# Nanobody mutations along a helical face of a TolC family protein

A glutamate set among the lysines, arginines and leucines of a helix marked the binding site on this target, a bacterial TolC family protein. The binder was a 125-residue nanobody.

Target sequence: MSDVVEVQDTNVSNGDYPTGAFAQSLYRNNRKIRQDRADQIIESAQIHYKRECEDIALNIKQLQREQDNMLDLSPTDARSLVLASDFNAKEYTEKDIAIGVKIRNLQIKLDIAQKRYESLFGETLNL

Starting nanobody: QVQLVESGGGVVQPGRSLRLSCAASGSTSNFVQMGWYRQAPGKQRELVASILSYSGSANYADSVKGRFTISRDNSKNTMYLQMNSLKPEDTAVYYCYADSIKLRRGLYFSSSDYWGQGTQVTVSS

None of these binders was made or assayed, and all structures and binding effects are computed predictions. Numbering is sequential along each chain, not by an antibody scheme.

The nanobody's CDR2 loop gathered around that glutamate, target E54, while CDR3 lay across target K61 and reached a second helix near Q107. Mutations always refer to the binder, and each mutant was compared with the baseline, the best design up to that point.

## The R51 edge and the K61 patch

The first mutant combined S57->G in CDR2 with S111->W in CDR3. S57 had hydrogen-bonded to target R51, and S111 to target K61. Predicted binding rose sharply, and this became the baseline. G57 only grazed R51, but W111 lay against target A57, L58 and K61 and hydrogen-bonded to Q64. Covering that partly nonpolar surface probably helped, although neither mutation was tried alone.

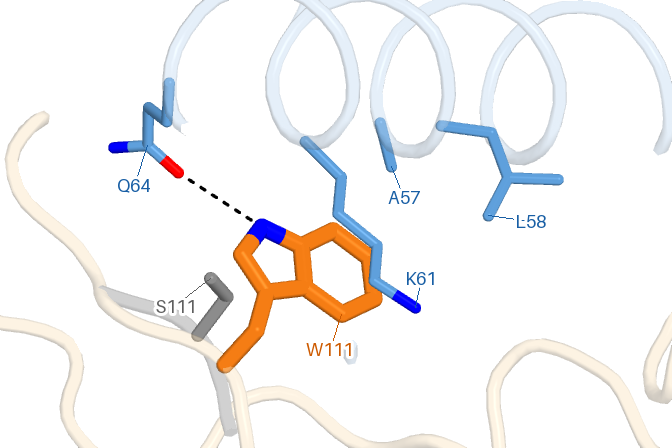
S111->W beside target A57, L58, K61 and Q64, with the old side chain gray, the new one orange and target residues blue. Each close-up shows one of several predicted models, with close polar atoms joined by dashes; the discussion ignores those that don't recur across predictions.

S29->R, Y97->K, L107->V and D113->S came next. S29 had no lasting contact, Y97 hydrogen-bonded to target K61, L107 met target Q107 and D111, and D113 formed salt bridges with target K61 and R65. The predicted effect was strongly detrimental, and the binder could not be placed reliably. Adding positive charge and removing an acid near a basic patch may have been responsible.

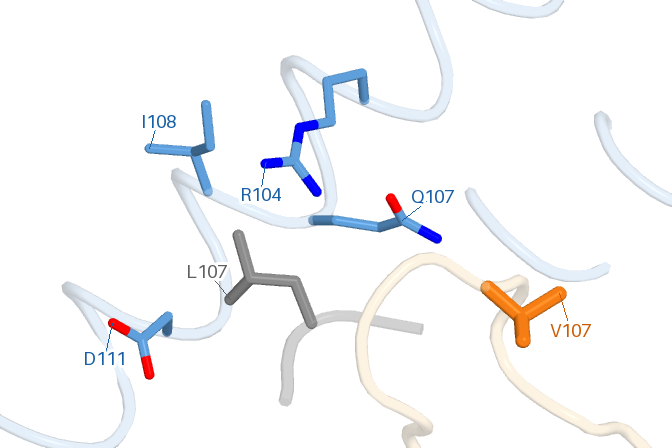
L107->V overlaid on the baseline pose, near target R104, Q107, I108 and D111.

## CDR2 and the surface around target E54

S53->T and Y54->K altered neighbors whose backbones hydrogen-bonded to target E54. Y54 also rested on target K50, L125 and L127 and bonded to the N126 backbone. With both swapped in, the nanobody ended up a much weaker predicted binder. No dependable pose emerged to show which mutation mattered.

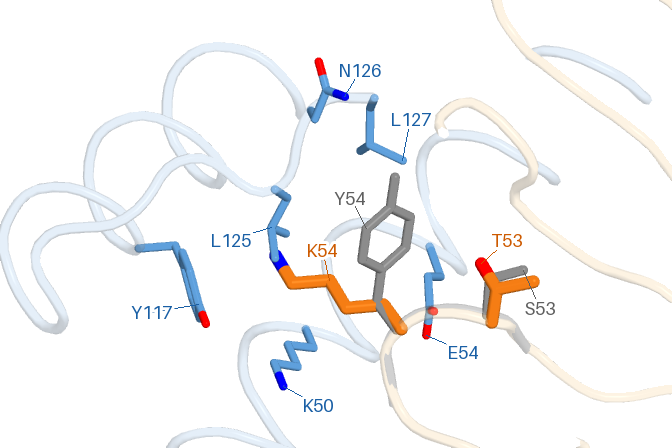
Y54->K and S53->T overlaid on the baseline pose, near target K50, E54 and L125 to L127.

Another mutant carried S29->A, L52->Q, G57->S and Y97->F. S29 was free, L52 leaned on target R51 and E54, G57 grazed R51, and Y97 bonded to target K61. Predicted binding went down. Q52 and S57 gained hydrogen bonds to target D55 and R51, respectively, but F97 lacked the hydroxyl to hold K61, and binder D113 lost target R65. The new bonds apparently did not offset the losses.

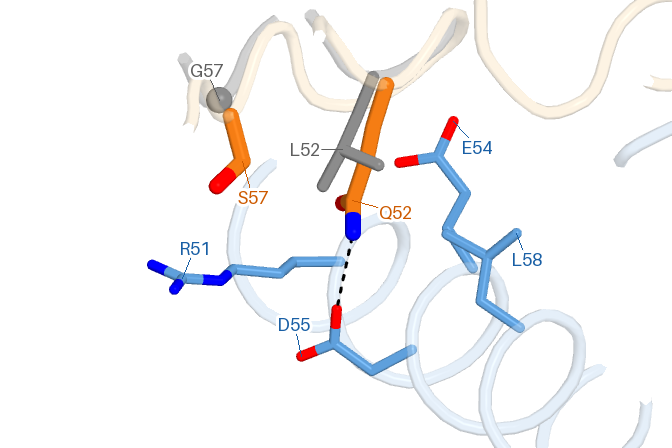
L52->Q and G57->S beside target R51, E54, D55 and L58.

S53->T was then paired with S55->N. Both serines bonded to target E54 through their backbones, and S55 added its hydroxyl while touching target K50 and R51. The modelled effect on binding was highly unfavorable. The binder adopted a different pose in which neither new residue kept a stable contact, suggesting that this turn had little room for larger side chains.

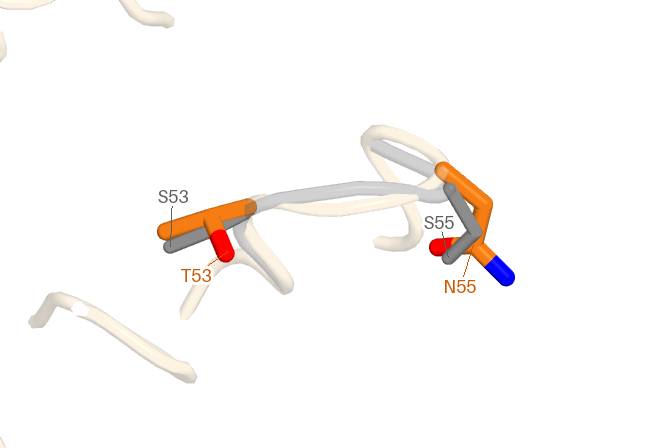
S55->N and S53->T, with the old binder overlaid on the new pose.

L52->H, Y54->E, G57->W and D113->E were introduced together. The old CDR2 residues had collectively touched target K50, R51, E54 and L125 to L127, while D113 paired with target K61 and R65. The result was a far weaker predicted binder with no trustworthy pose. An acid placed near target E54 and added bulk near R51 were both possible causes.

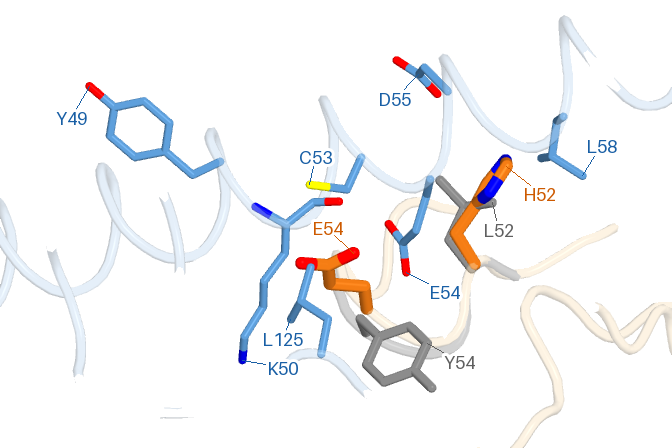
Y54->E and L52->H overlaid on the baseline pose, near target K50, E54, D55 and L58.

## The central helix and its flanking loops

V32->L, Y54->K, L107->G and W111->F spanned all three CDRs. V32 had touched target L58, Y54 the surface from K50 to L127, L107 target Q107 and D111, and W111 target A57, L58, K61 and Q64. Predicted binding went up, and this mutant became the baseline.

L32 now reached target E54 and A57 as well as L58, F111 settled on I60, K61 and Q64, and G107 largely let go. K54 kept the tyrosine's contacts, which cast suspicion on S53->T in their earlier pairing. Better nonpolar coverage of the helix was a plausible reason for the gain, though no single mutation could be credited.

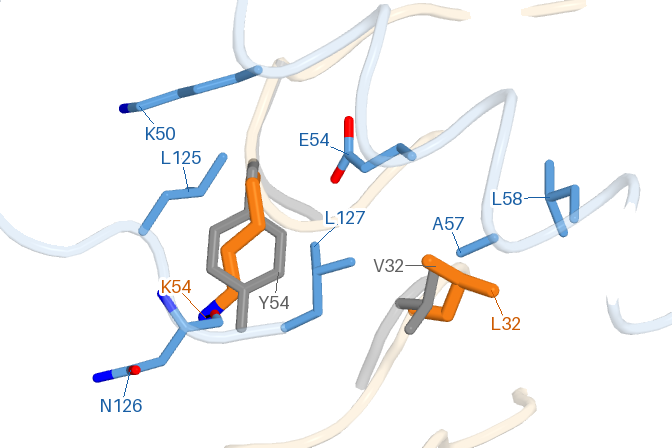
Y54->K and V32->L beside target K50, E54, A57, L58 and L125 to L127.

S55->G and I101->L replaced a serine bonded to target E54 and an isoleucine resting on target L127. Their predicted effect was severely detrimental, leaving the pose uncertain. Glycine removed the hydroxyl and may have loosened the turn, but the leucine could also have contributed.

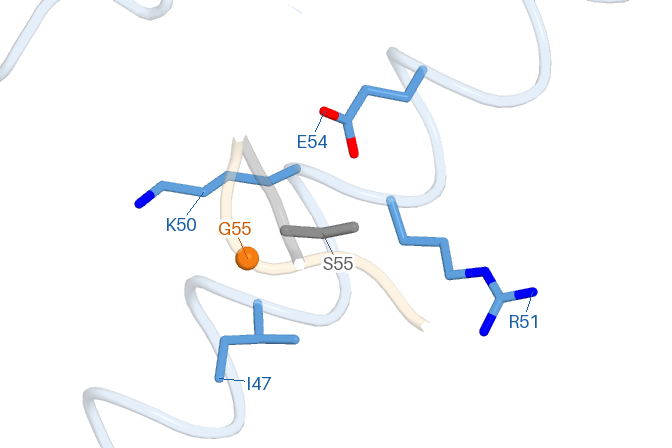
S55->G overlaid on the baseline pose, near target I47, K50, R51 and E54.

S55->H with G107->H enlarged the same serine and a glycine that skimmed target Q107. This pair yielded a much weaker binder in the prediction, without a credible placement. Histidine probably could not reproduce the serine's close fit against target E54.

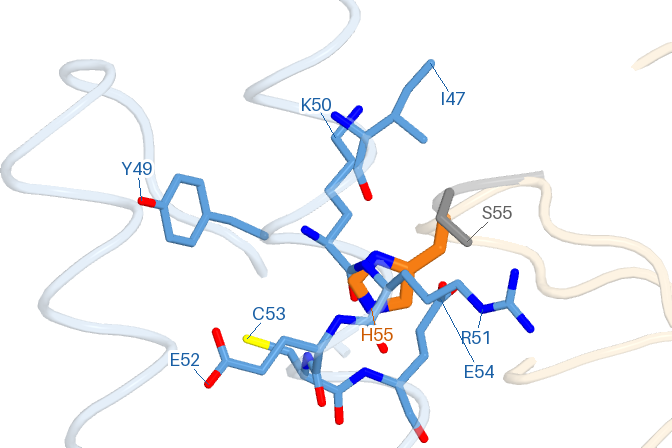
S55->H overlaid on the baseline pose, near target I47, K50, R51 and E54.

The next mutant held K54->E, G106->F, Y108->V and D113->N. K54 lay between target K50 and L127, G106 was free, Y108 brushed target Q64 and Q107, and D113 bridged target K61 and R65. Predicted binding fell steeply. The new glutamate formed a salt bridge with target K50 but lost N126 and L127, N113 scarcely reached K61, and binder F109 lost its backbone bond to target Q64. The added ion pair seemed too little compensation.

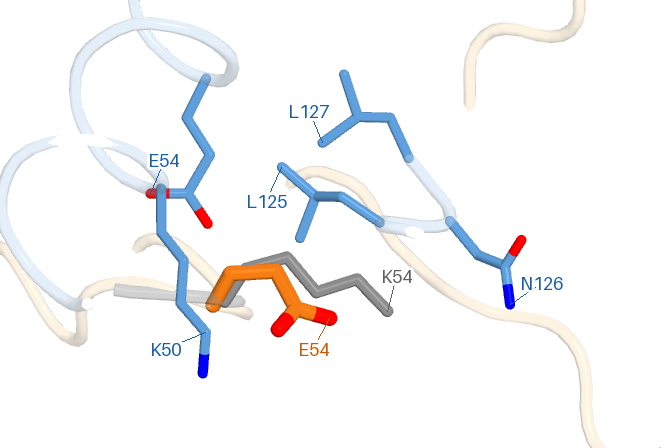
K54->E beside target K50, E54 and L125 to L127.

## CDR3 and the surface around target K61

G107->R and D113->N changed the glycine near target Q107 and the aspartate paired with target K61 and R65. The computed effect on binding was strongly negative, and no reliable pose was found. Asparagine kept roughly the aspartate's shape without its charge, so lost attraction was a likely factor, perhaps compounded by the arginine.

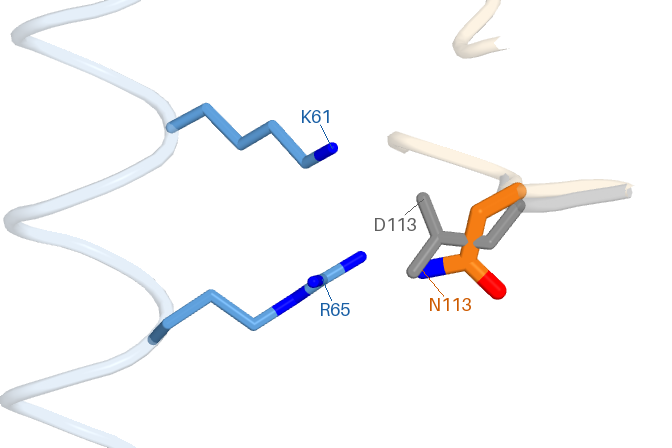
D113->N overlaid on the baseline pose, near target K61 and R65.

N30->S, K54->R, G107->L and F111->S followed. N30 had no persistent contact, K54 reached target L127, G107 skimmed target Q107, and F111 covered target I60, K61 and Q64. The nanobody ended up a weaker predicted binder. S111 hydrogen-bonded to K61 but left I60 and Q64, R54 lost L127, and binder D99 lost its salt bridge to K61. Removing the aromatic cover plausibly accounted for part of the decline.

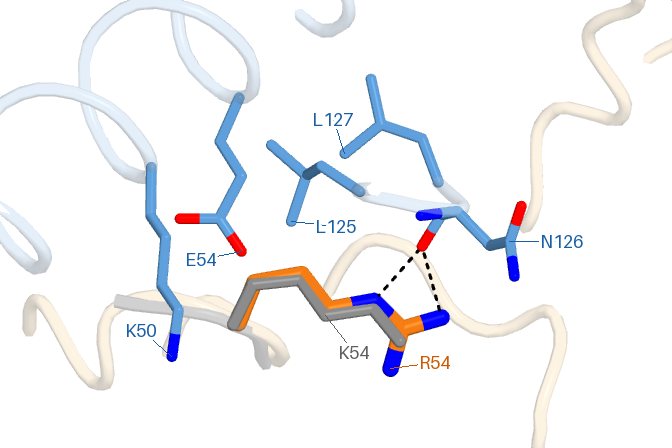
K54->R beside target K50, E54 and L125 to L127.

Y108->G and F111->L removed two rings, one brushing target Q64 and Q107 and the other seated on target I60, K61 and Q64. Predicted binding dropped greatly. The pose moved, neither new residue held the target, and binder F109 lost target Q64 and L110. Either ring may have braced CDR3.

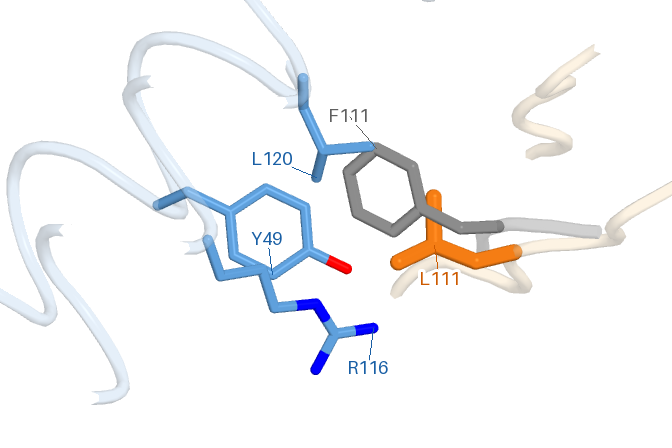
F111->L near target Y49, R116 and L120, with the old binder overlaid on the new pose.

## The two ends of the interface

K54->R and S55->W altered adjacent residues that both touched target K50 and bonded to target E54. The predicted effect was very unfavorable. In a displaced pose, R54 formed a salt bridge with target E54 but approached the like-charged K50, and W55 lay on target I47, K50, R51 and E54. Binder L52 lost R51 and E54, suggesting that the added bulk had pushed CDR2 out of place.

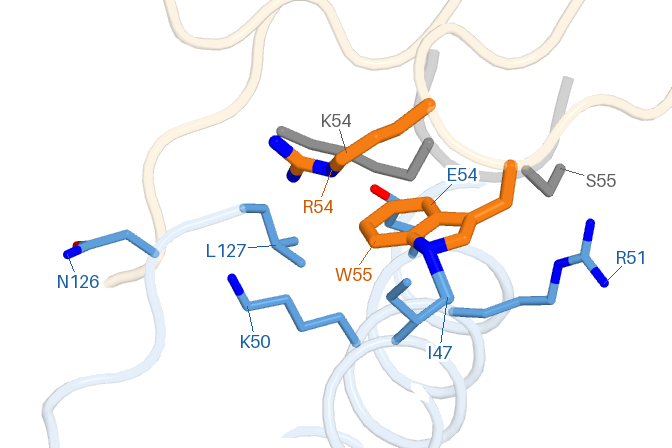
K54->R and S55->W near target I47, K50, R51 and E54, with the old binder overlaid on the new pose.

N59->D, I101->F, G106->A and D113->S were combined. N59 had grazed target R51, I101 rested on target L127, G106 was free, and D113 paired with target K61 and R65. These swaps gave a far weaker predicted binder whose position was unresolved. Loss of the acid at 113 again offered an explanation, as did crowding at 101.

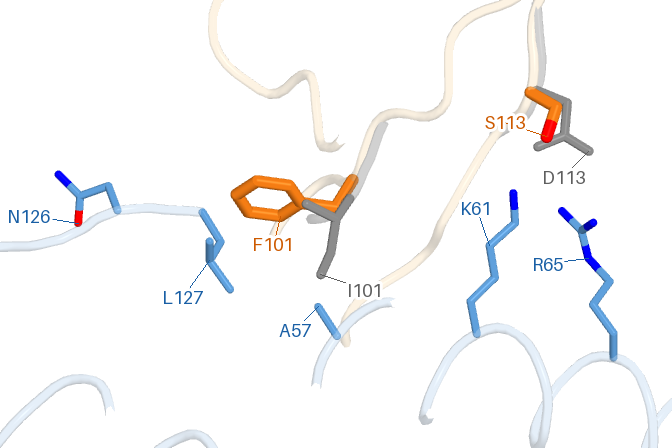
D113->S and I101->F overlaid on the baseline pose, near target A57, K61, R65, N126 and L127.

S55->K and F111->D put charges in place of the serine at target E54 and the ring over target I60, K61 and Q64. Predicted binding declined sharply. The pose slid, with K55 touching target D55 and D111 of the binder forming a salt bridge with K61. Complementary charge apparently could not replace the original fit.

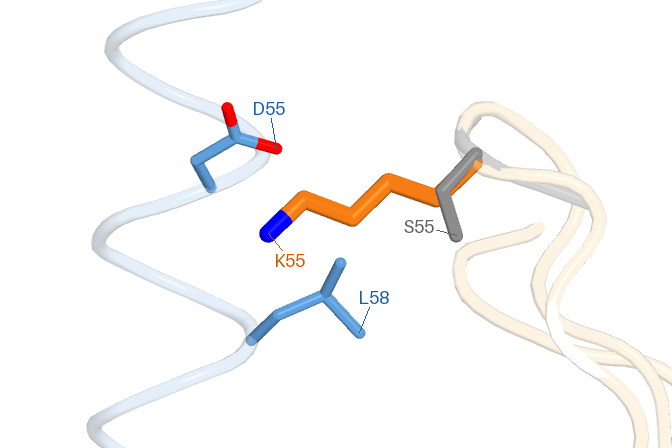
S55->K near target D55 and L58, with the old binder overlaid on the new pose.

G107->L and F109->Y changed the glycine beside target Q107 and a ring that lay on target I60, Q107 and L110, its backbone bonded to Q64. The predicted effect on binding was about neutral, and the baseline was kept. Y109 preserved those contacts, while L107 added target I108 and D111. This edge of the site seemed tolerant but offered little reward for extra contact.

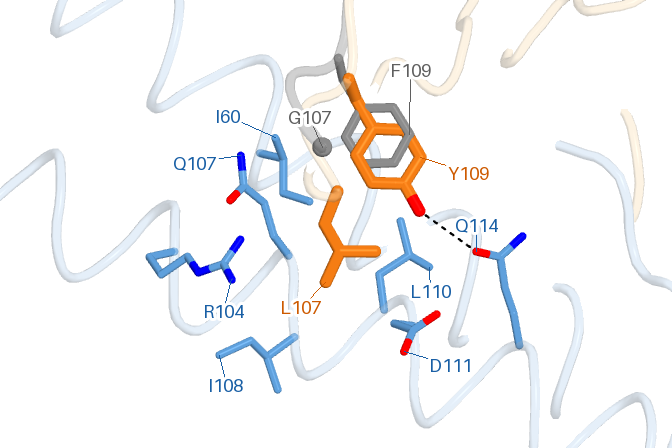
F109->Y and G107->L beside target I60, Q107, I108, L110 and D111.

S53->Y and D113->Y replaced the serine whose backbone held target E54 and the aspartate facing target K61 and R65. With these tyrosines, the nanobody became a much weaker predicted binder that could not be docked convincingly. Crowding in CDR2 and loss of the salt bridges could each have contributed.

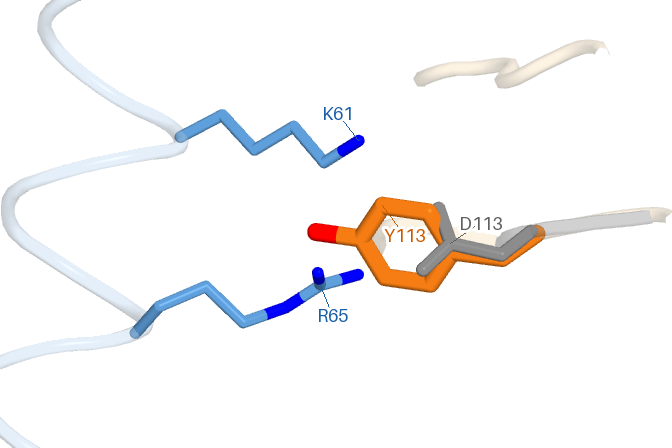
D113->Y overlaid on the baseline pose, near target K61 and R65.

## The resulting interface

The best design was the baseline established by V32->L, Y54->K, L107->G and W111->F, which also retained S57->G. Its predicted binding was far better than that of the starting nanobody, and its interface was modelled with moderate confidence.

Final nanobody: QVQLVESGGGVVQPGRSLRLSCAASGSTSNFLQMGWYRQAPGKQRELVASILSKSGGANYADSVKGRFTISRDNSKNTMYLQMNSLKPEDTAVYYCYADSIKLRRGGYFSFSDYWGQGTQVTVSS

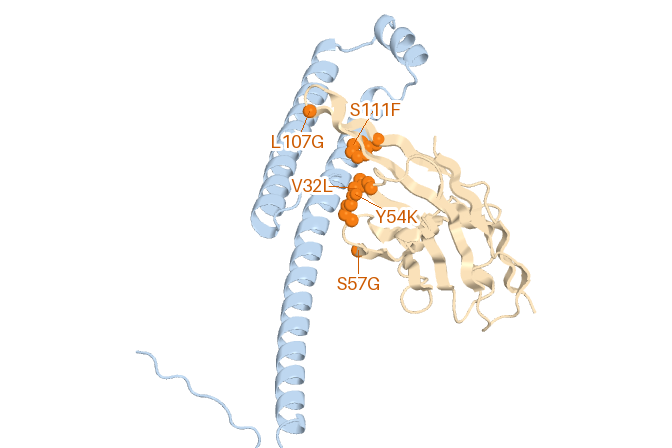
The final complex, with the target pale blue, the binder pale orange and side chains that differ from the start as orange spheres.

Because mutations always came in groups, preferences at single positions remained inferences. The predictions favored small serines at binder positions 53 and 55 to hold target E54, with a long lysine or tyrosine at 54 reaching the target's L125 to L127 loop. They favored an acidic and polar cluster of binder D99, D113 and Y97 facing target K61, with D113 also engaging R65. Nonpolar cover came from binder L32, L52 and I101 and from aromatic rings at 109 and 111 around target I60 and Q64.

Position 107 accepted glycine or leucine, and 109 accepted phenylalanine or tyrosine. The predictions argued against replacing either CDR2 serine, altering D113, placing an acid at 54, or giving up the ring at 111, even in exchange for a new hydrogen bond or salt bridge.